Side-chain changes in a minibinder against a Cupriavidus SLT domain protein

The target was a transglycosylase SLT domain-containing protein from Cupriavidus, or possibly one domain of it. The site was a largely helical surface, with aromatic and aliphatic side chains bordered by charged ones, together with the C-terminal tail.

Target sequence: MRVRLGKLLGAAAIAGMGSVASASDDAELAQCFAATEIEYQVPSCILRGIHQVESSGSKSTTMVSRPNRNGSRDYGIMQLNDFWIRVFQRNFGITAQQIVQDRCLAIRGAGYVLRYEINRARDFWTGVARYHNPDPVIGYGYVLRVADAARRFGCQIK

Starting 65-residue binder: MKTIQELFLEFAKEQGFSFEDSKEFFKLLLNSPDPKFSKELRKKKEKVFKEFQKWLEKNGYFFKI

The two are predicted to dock like this:
């Protein structure tokens, strides 16, 4: 407690705040992933793997991709496509700006999309592939990268 | 803990792939989508991926959802 207040003295306080803020962000996002697992019945470790693959684990509140080949963009730390943004807008009143600025909302949106794609594919791994691309053959490499990243977050493969 | 690549090499050995072919094919599975993939290569990629997926599940290497 006092360290945070008593260390608002120049550089040492700034360095301490940066470190504390980073740890707090990690804990906050971990909670968002866990809550999303409960809400959508998808493994939080896979969602965290997607986060790593899509944005290198970014904590940004301003991330918007360059245009994709078809002119669409991907939004936020989970890189949700314009197609899904339109679904969120129509069904829930959620905007692209909210997905970009609210990282927990972005994670929750990714959970929605992943559950939708798993259900539509009737297969977990095909669903993960389709998060990346409608053609699952194009997405198989993505699935392997996500699975490998997810090992860090408790997706243990025995 | 084994990496996804190490697990693929075990799977591939059981399928009769040479070690060098297995490494090369794993790299092809990981490559970014290439619209020039031949129909034959796409079919092989899908077959091998689906077989690897089944092998992982059979050996307890995947989470039940």

All structures and binding effects here were computed rather than measured, and they may be mistaken.

In the starting model, the binder gathered Ile4 from its N-terminal loop, Leu29 and Leu30 from helix 2, and Phe49 and Phe52 from helix 3 around the target's Leu144. Its C-terminal loop lay across the target's Phe124, Trp125 and tail. Each candidate was made from, and compared with, the best design so far, which I call the parent.

With R42K+F52V, the binder was predicted to bind less readily. In the parent's helix 3, Arg42 formed a salt bridge with the target's Asp135 and leaned on Val137, while Phe52 covered Leu144. The candidate could not be placed reliably. Lysine lacks arginine's broad charged group and valine has less reach than phenylalanine, so either change could have been responsible.

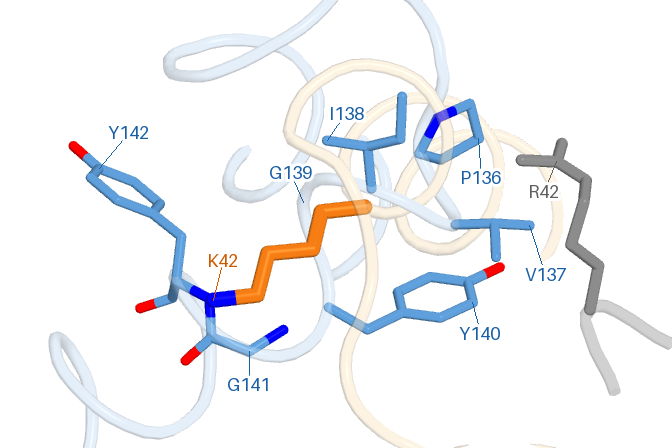
R42K near target Val137 and Tyr140, with the candidate laid onto the parent's pose, the old side chain in gray, the new in orange and target residues in blue. The close-ups each come from a single predicted structure, whose polar contacts are dashed; the discussion ignores those that don't recur across predictions.

Modelled engagement by the F26H+Y61L candidate waned. The binder's Phe26, in helix 2, had only grazed target Leu144, whereas its loop residue Tyr61 had rested against Ile157 and Lys158 in the target's tail. No dependable binding arrangement emerged, and I could not separate the two effects.

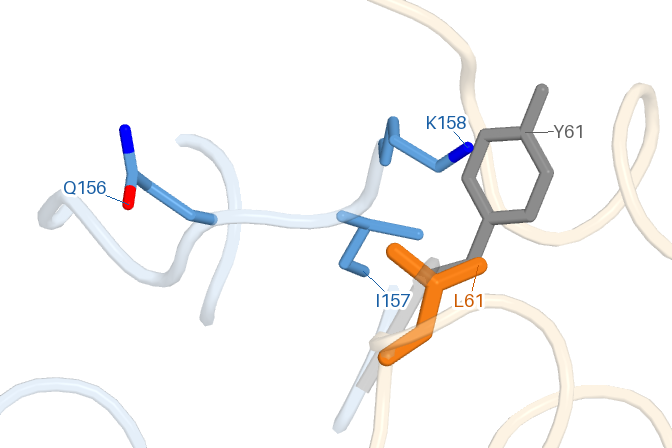
Y61L beside target Gln156, Ile157 and Lys158.

As I read the prediction, I4M+P33E+F49Y+Q53R was a gain for binding, and it became the parent. Binder Met4 kept the contacts with target Leu144 and Asp148 but not Ala147, and Tyr49 kept target Tyr140 and Val143 but not Leu144. Loop position 33 had no steady partner before or after. Binder Arg53 stayed against target Trp125 and took over the salt bridge to Asp123 from the binder's Lys50. Arginine suits a spot with both a ring and a carboxylate, although the gain belonged to the four changes together.

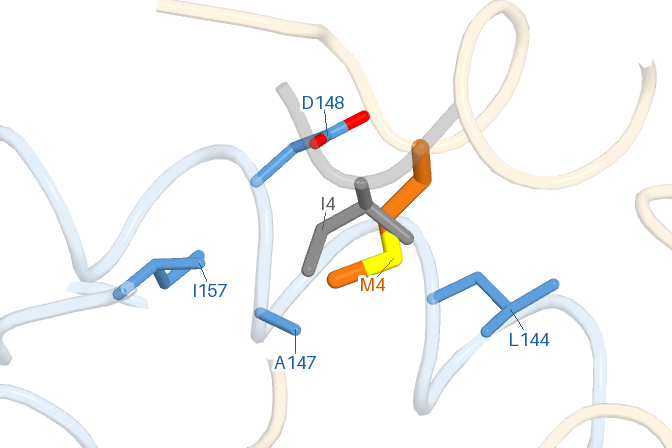
I4M among target Leu144, Ala147, Asp148 and Ile157.

F26L+L30I left the binder with weaker predicted binding. Binder position 26 still only brushed target Leu144, while Ile30 kept the backbone hydrogen bond to target Arg145 and traded contact with Gly141 for closer contact with that arginine. These modest differences did not clearly explain the loss.

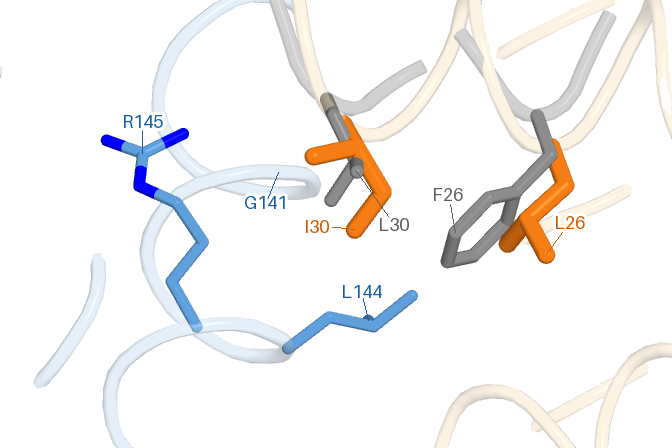
F26L+L30I with target Gly141, Leu144 and Arg145.

Carrying L29Y, the binder was expected to bind far less readily. Its Leu29 had sat against target Leu144, with a main-chain hydrogen bond to Gly141, and the tyrosine version found no convincing placement. I suspect helix 2 ran too close to the target here for a bulky, rigid ring.

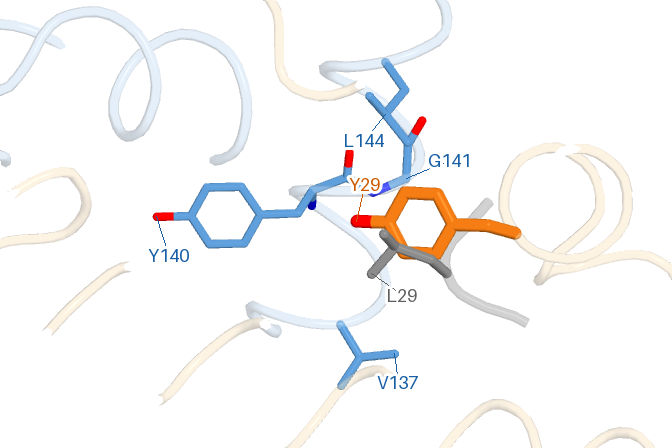
L29Y near target Val137, Tyr140, Gly141 and Leu144.

Computed engagement by the L29M candidate persisted essentially unchanged, and the parent kept leucine. Binder Met29 still met target Leu144, though the hydrogen bond to Gly141 disappeared. A flexible, nonpolar chain of about leucine's size apparently sufficed.

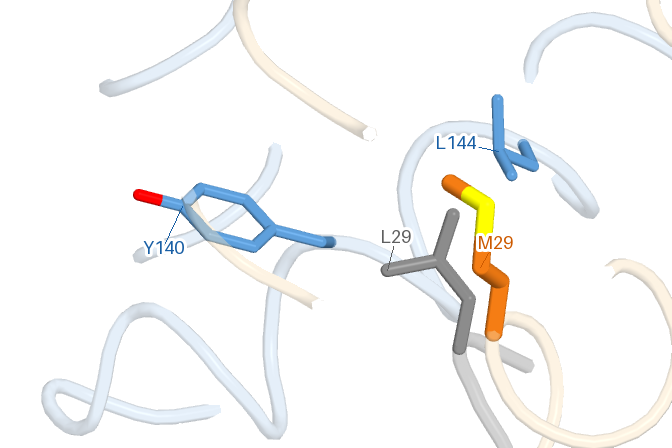
L29M beside target Tyr140 and Leu144.

Y49Q+R53K was a large loss for predicted binding. The binder's Tyr49 had rested on target Tyr140 and Val143, and its Arg53 had engaged Asp123 and Trp125. The candidate's position on the target was uncertain. Removing an aromatic ring and a flat guanidinium group plausibly loosened helix 3, but their shares remained unknown.

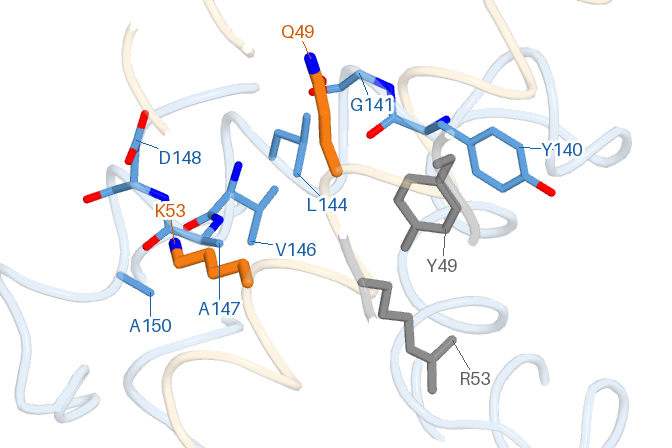
Y49Q+R53K laid onto the parent's pose, with target Tyr140, Leu144 and Ala147 among the residues drawn.

E46I left the binder holding the target more tightly in the model, and it was carried forward. In the parent, Glu46 of helix 3 touched only target Tyr140; isoleucine reached Pro136 and Val137 as well. That largely nonpolar patch probably suited a hydrocarbon better than a carboxylate, which is costly to strip of water.

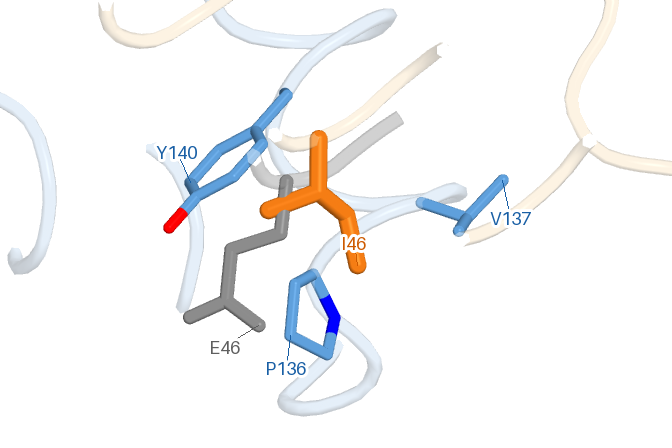
E46I with target Pro136, Val137 and Tyr140.

With R53H, the binder was predicted to bind much less readily. Its His53 lost the salt bridge to target Asp123 and scarcely reached Trp125. Histidine is shorter than arginine and mostly neutral, which likely kept it from doing either job.

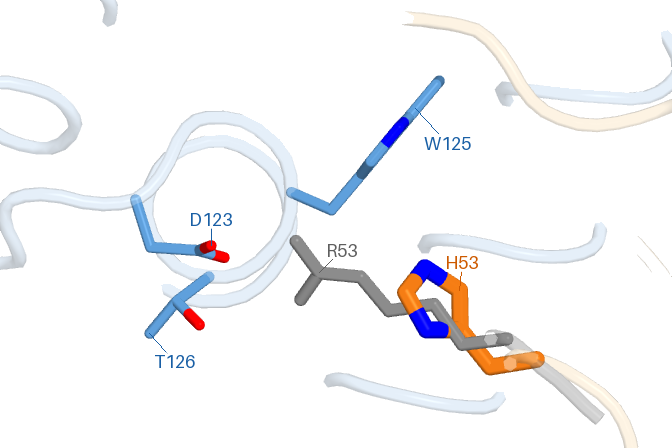
R53H near target Asp123, Trp125 and Thr126.

R42F was, by the prediction, a large loss for binding. The binder's Arg42 had paired with target Asp135 while lying against Val137, and the candidate had no trustworthy position on the target. Phenylalanine might cover a valine but cannot complement a carboxylate, so the lost salt bridge was a likely cause.

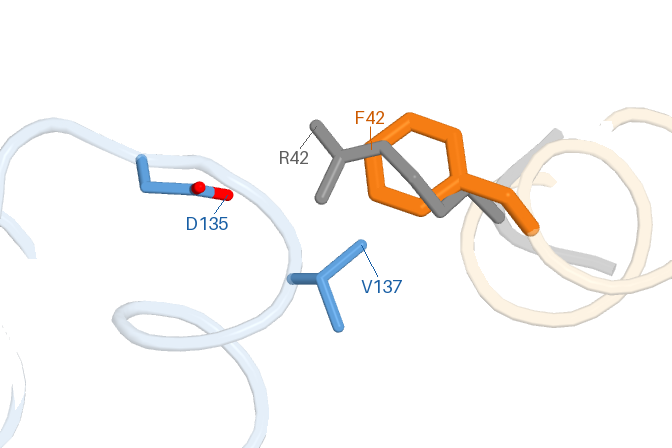
R42F beside target Asp135 and Val137.

L30P left the binder with far weaker computed binding. Its Leu30 had touched target Leu144 and made a backbone hydrogen bond to Arg145, and the proline version could not be positioned with confidence. Proline lacks an amide hydrogen and constrains the backbone, so it may have distorted helix 2.

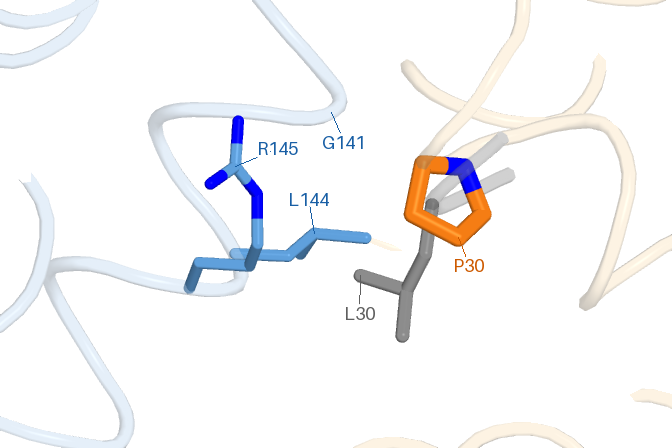
L30P with target Gly141, Leu144 and Arg145.

Predicted engagement by the R53A candidate waned, and the parent kept Arg53. Alanine gave up the salt bridge to target Asp123 and only skimmed target Trp125 and Tyr140. The binder shifted, and its N-terminus lost backbone hydrogen bonds to target Arg151 and Asp148. New contacts from helix 2, with binder Phe26 on target Leu144 and binder Leu29 on target Tyr140, may explain why this cost less than histidine had.

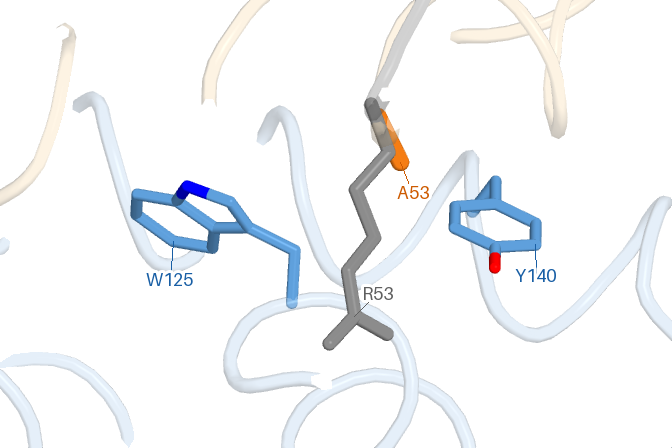
R53A near target Trp125 and Tyr140, with the parent laid onto the new pose.

Modelled engagement by the I65Y candidate intensified, making it the parent. The binder's terminal Ile65 had touched target Phe124, and tyrosine kept that contact while also reaching target Pro43. Aromatic rings sit well against both proline and phenylalanine, which probably accounted for the gain.

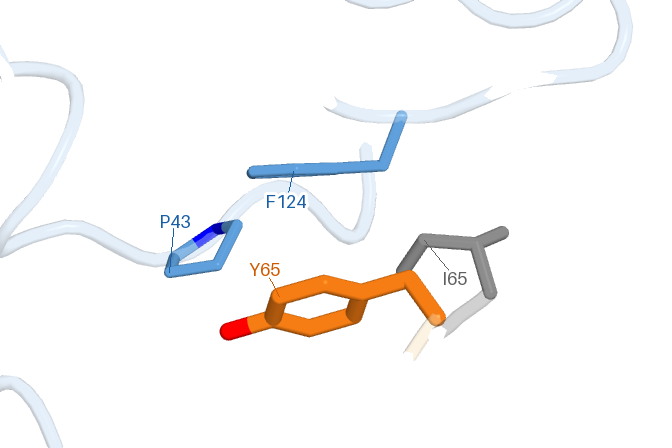
I65Y with target Pro43 and Phe124.

I read L30D+R42Q+K45R+R53V as a large predicted loss. Binder Gln42 and Val53 still touched target Val137 and Trp125, respectively, but the salt bridges to Asp135 and Asp123 were gone. Binder Asp30 left target Leu144 and hardly met Arg145, despite their opposite charges, and Arg45 lost its predecessor's contact with target Val137. The missing salt bridges fitted the earlier single changes, though no one change could be blamed here.

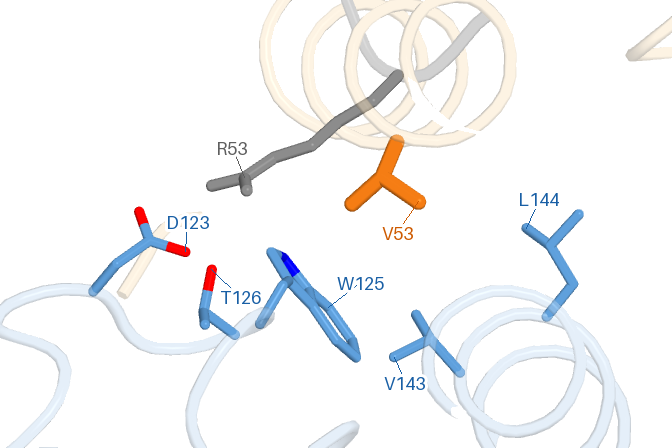
R53V near target Asp123, Trp125 and Thr126.

L30R+K43E left the binder with tighter predicted binding, and both changes were kept. Binder Arg30 gave up target Leu144 and the backbone hydrogen bond, lying instead against target Arg145, while position 43 in helix 3 had no steady contact either way. Like charges ordinarily repel, although arginines can stack. Nearby, binder Ser32 gained a backbone hydrogen bond to target His132 and contacts with Gly141 and Tyr142. A better-seated loop may have been the benefit, but neither change was tested alone.

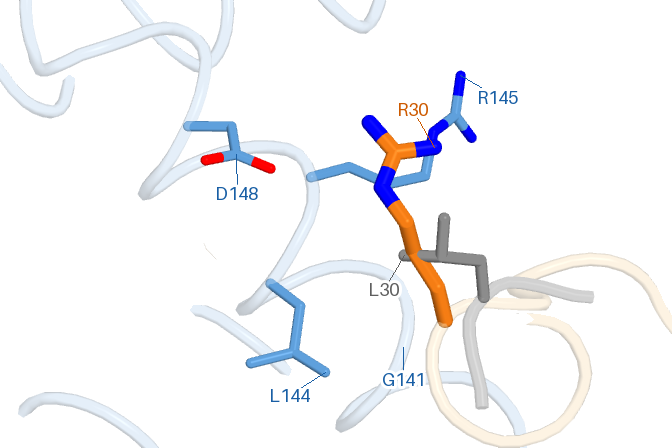
L30R among target Gly141, Leu144, Arg145 and Asp148.

With F62T, the binder was computed to bind less readily. Its Phe62 had lain against target Trp125, Val143 and Ala147, whereas threonine merely brushed the target's tail. The loop made new contacts, but binder Phe63 and Tyr65 both left target Phe124. The ring at 62 seemed to hold this loop in place.

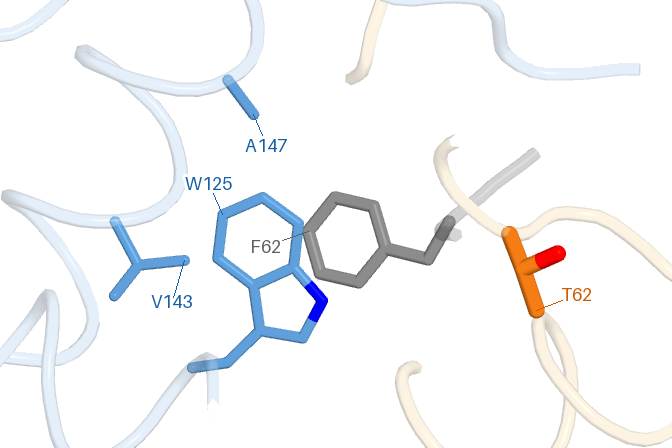
F62T with target Trp125, Val143 and Ala147.

Predicted engagement by the F63L candidate stayed about the same, and the parent was retained. Binder Leu63 preserved the side-chain contact and backbone hydrogen bond with target Trp125, exchanging Phe124 and Ile157 for the target's Ile46, Cys155 and Gln156. One set of contacts apparently made up for the other.

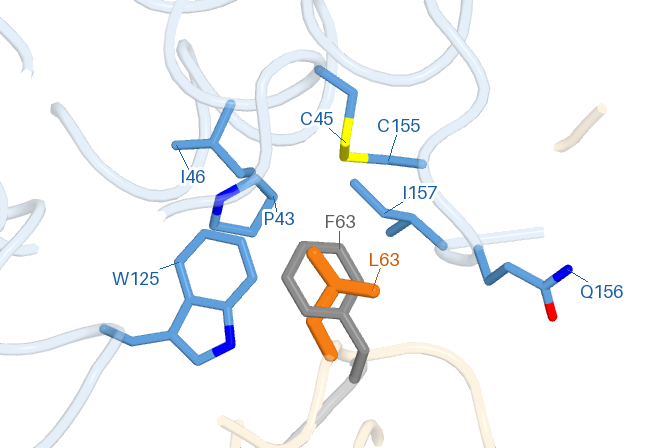
F63L among target Ile46, Trp125, Cys155 and Gln156.

The best design overall was the L30R+K43E candidate, which carried I4M+L30R+P33E+K43E+E46I+F49Y+Q53R+I65Y relative to the start. It was predicted to bind far better than the starting binder, with a confidently modelled interface.

Final sequence: MKTMQELFLEFAKEQGFSFEDSKEFFKLLRNSEDPKFSKELREKKIKVYKEFRKWLEKNGYFFKY

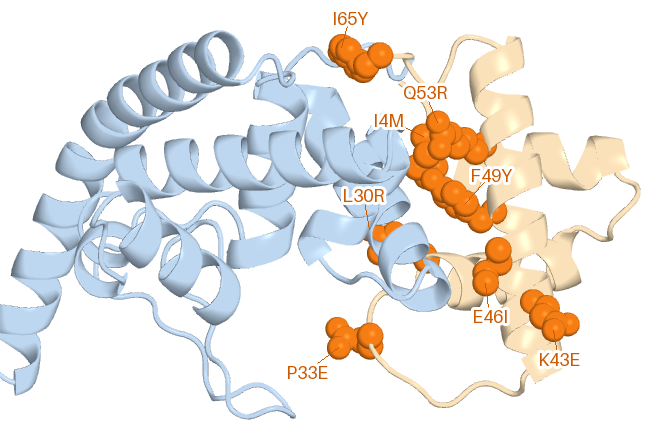
The final complex, with the target in pale blue, the binder in pale orange and side chains that differ from the start as orange spheres.

Taken together, the predictions favored a nonpolar interface edged by salt bridges. On helix 3, they preferred arginines at 42 and 53, facing target Asp135 and Asp123, and isoleucine over glutamate at 46, against target Pro136 and Val137. Binder Met4, Leu29, Tyr49 and Phe52 surrounded target Leu144, with methionine equally acceptable at 29. In the C-terminal loop, they favored phenylalanine at 62 against target Trp125, phenylalanine or leucine at 63, and tyrosine at 65 against target Pro43 and Phe124. Arginine at 30 was supported only in company with Glu43. The things to avoid in the binder, by these predictions, were tyrosine at 29, proline at 30, a small polar side chain at 62, and replacing the arginine at either 42 or 53.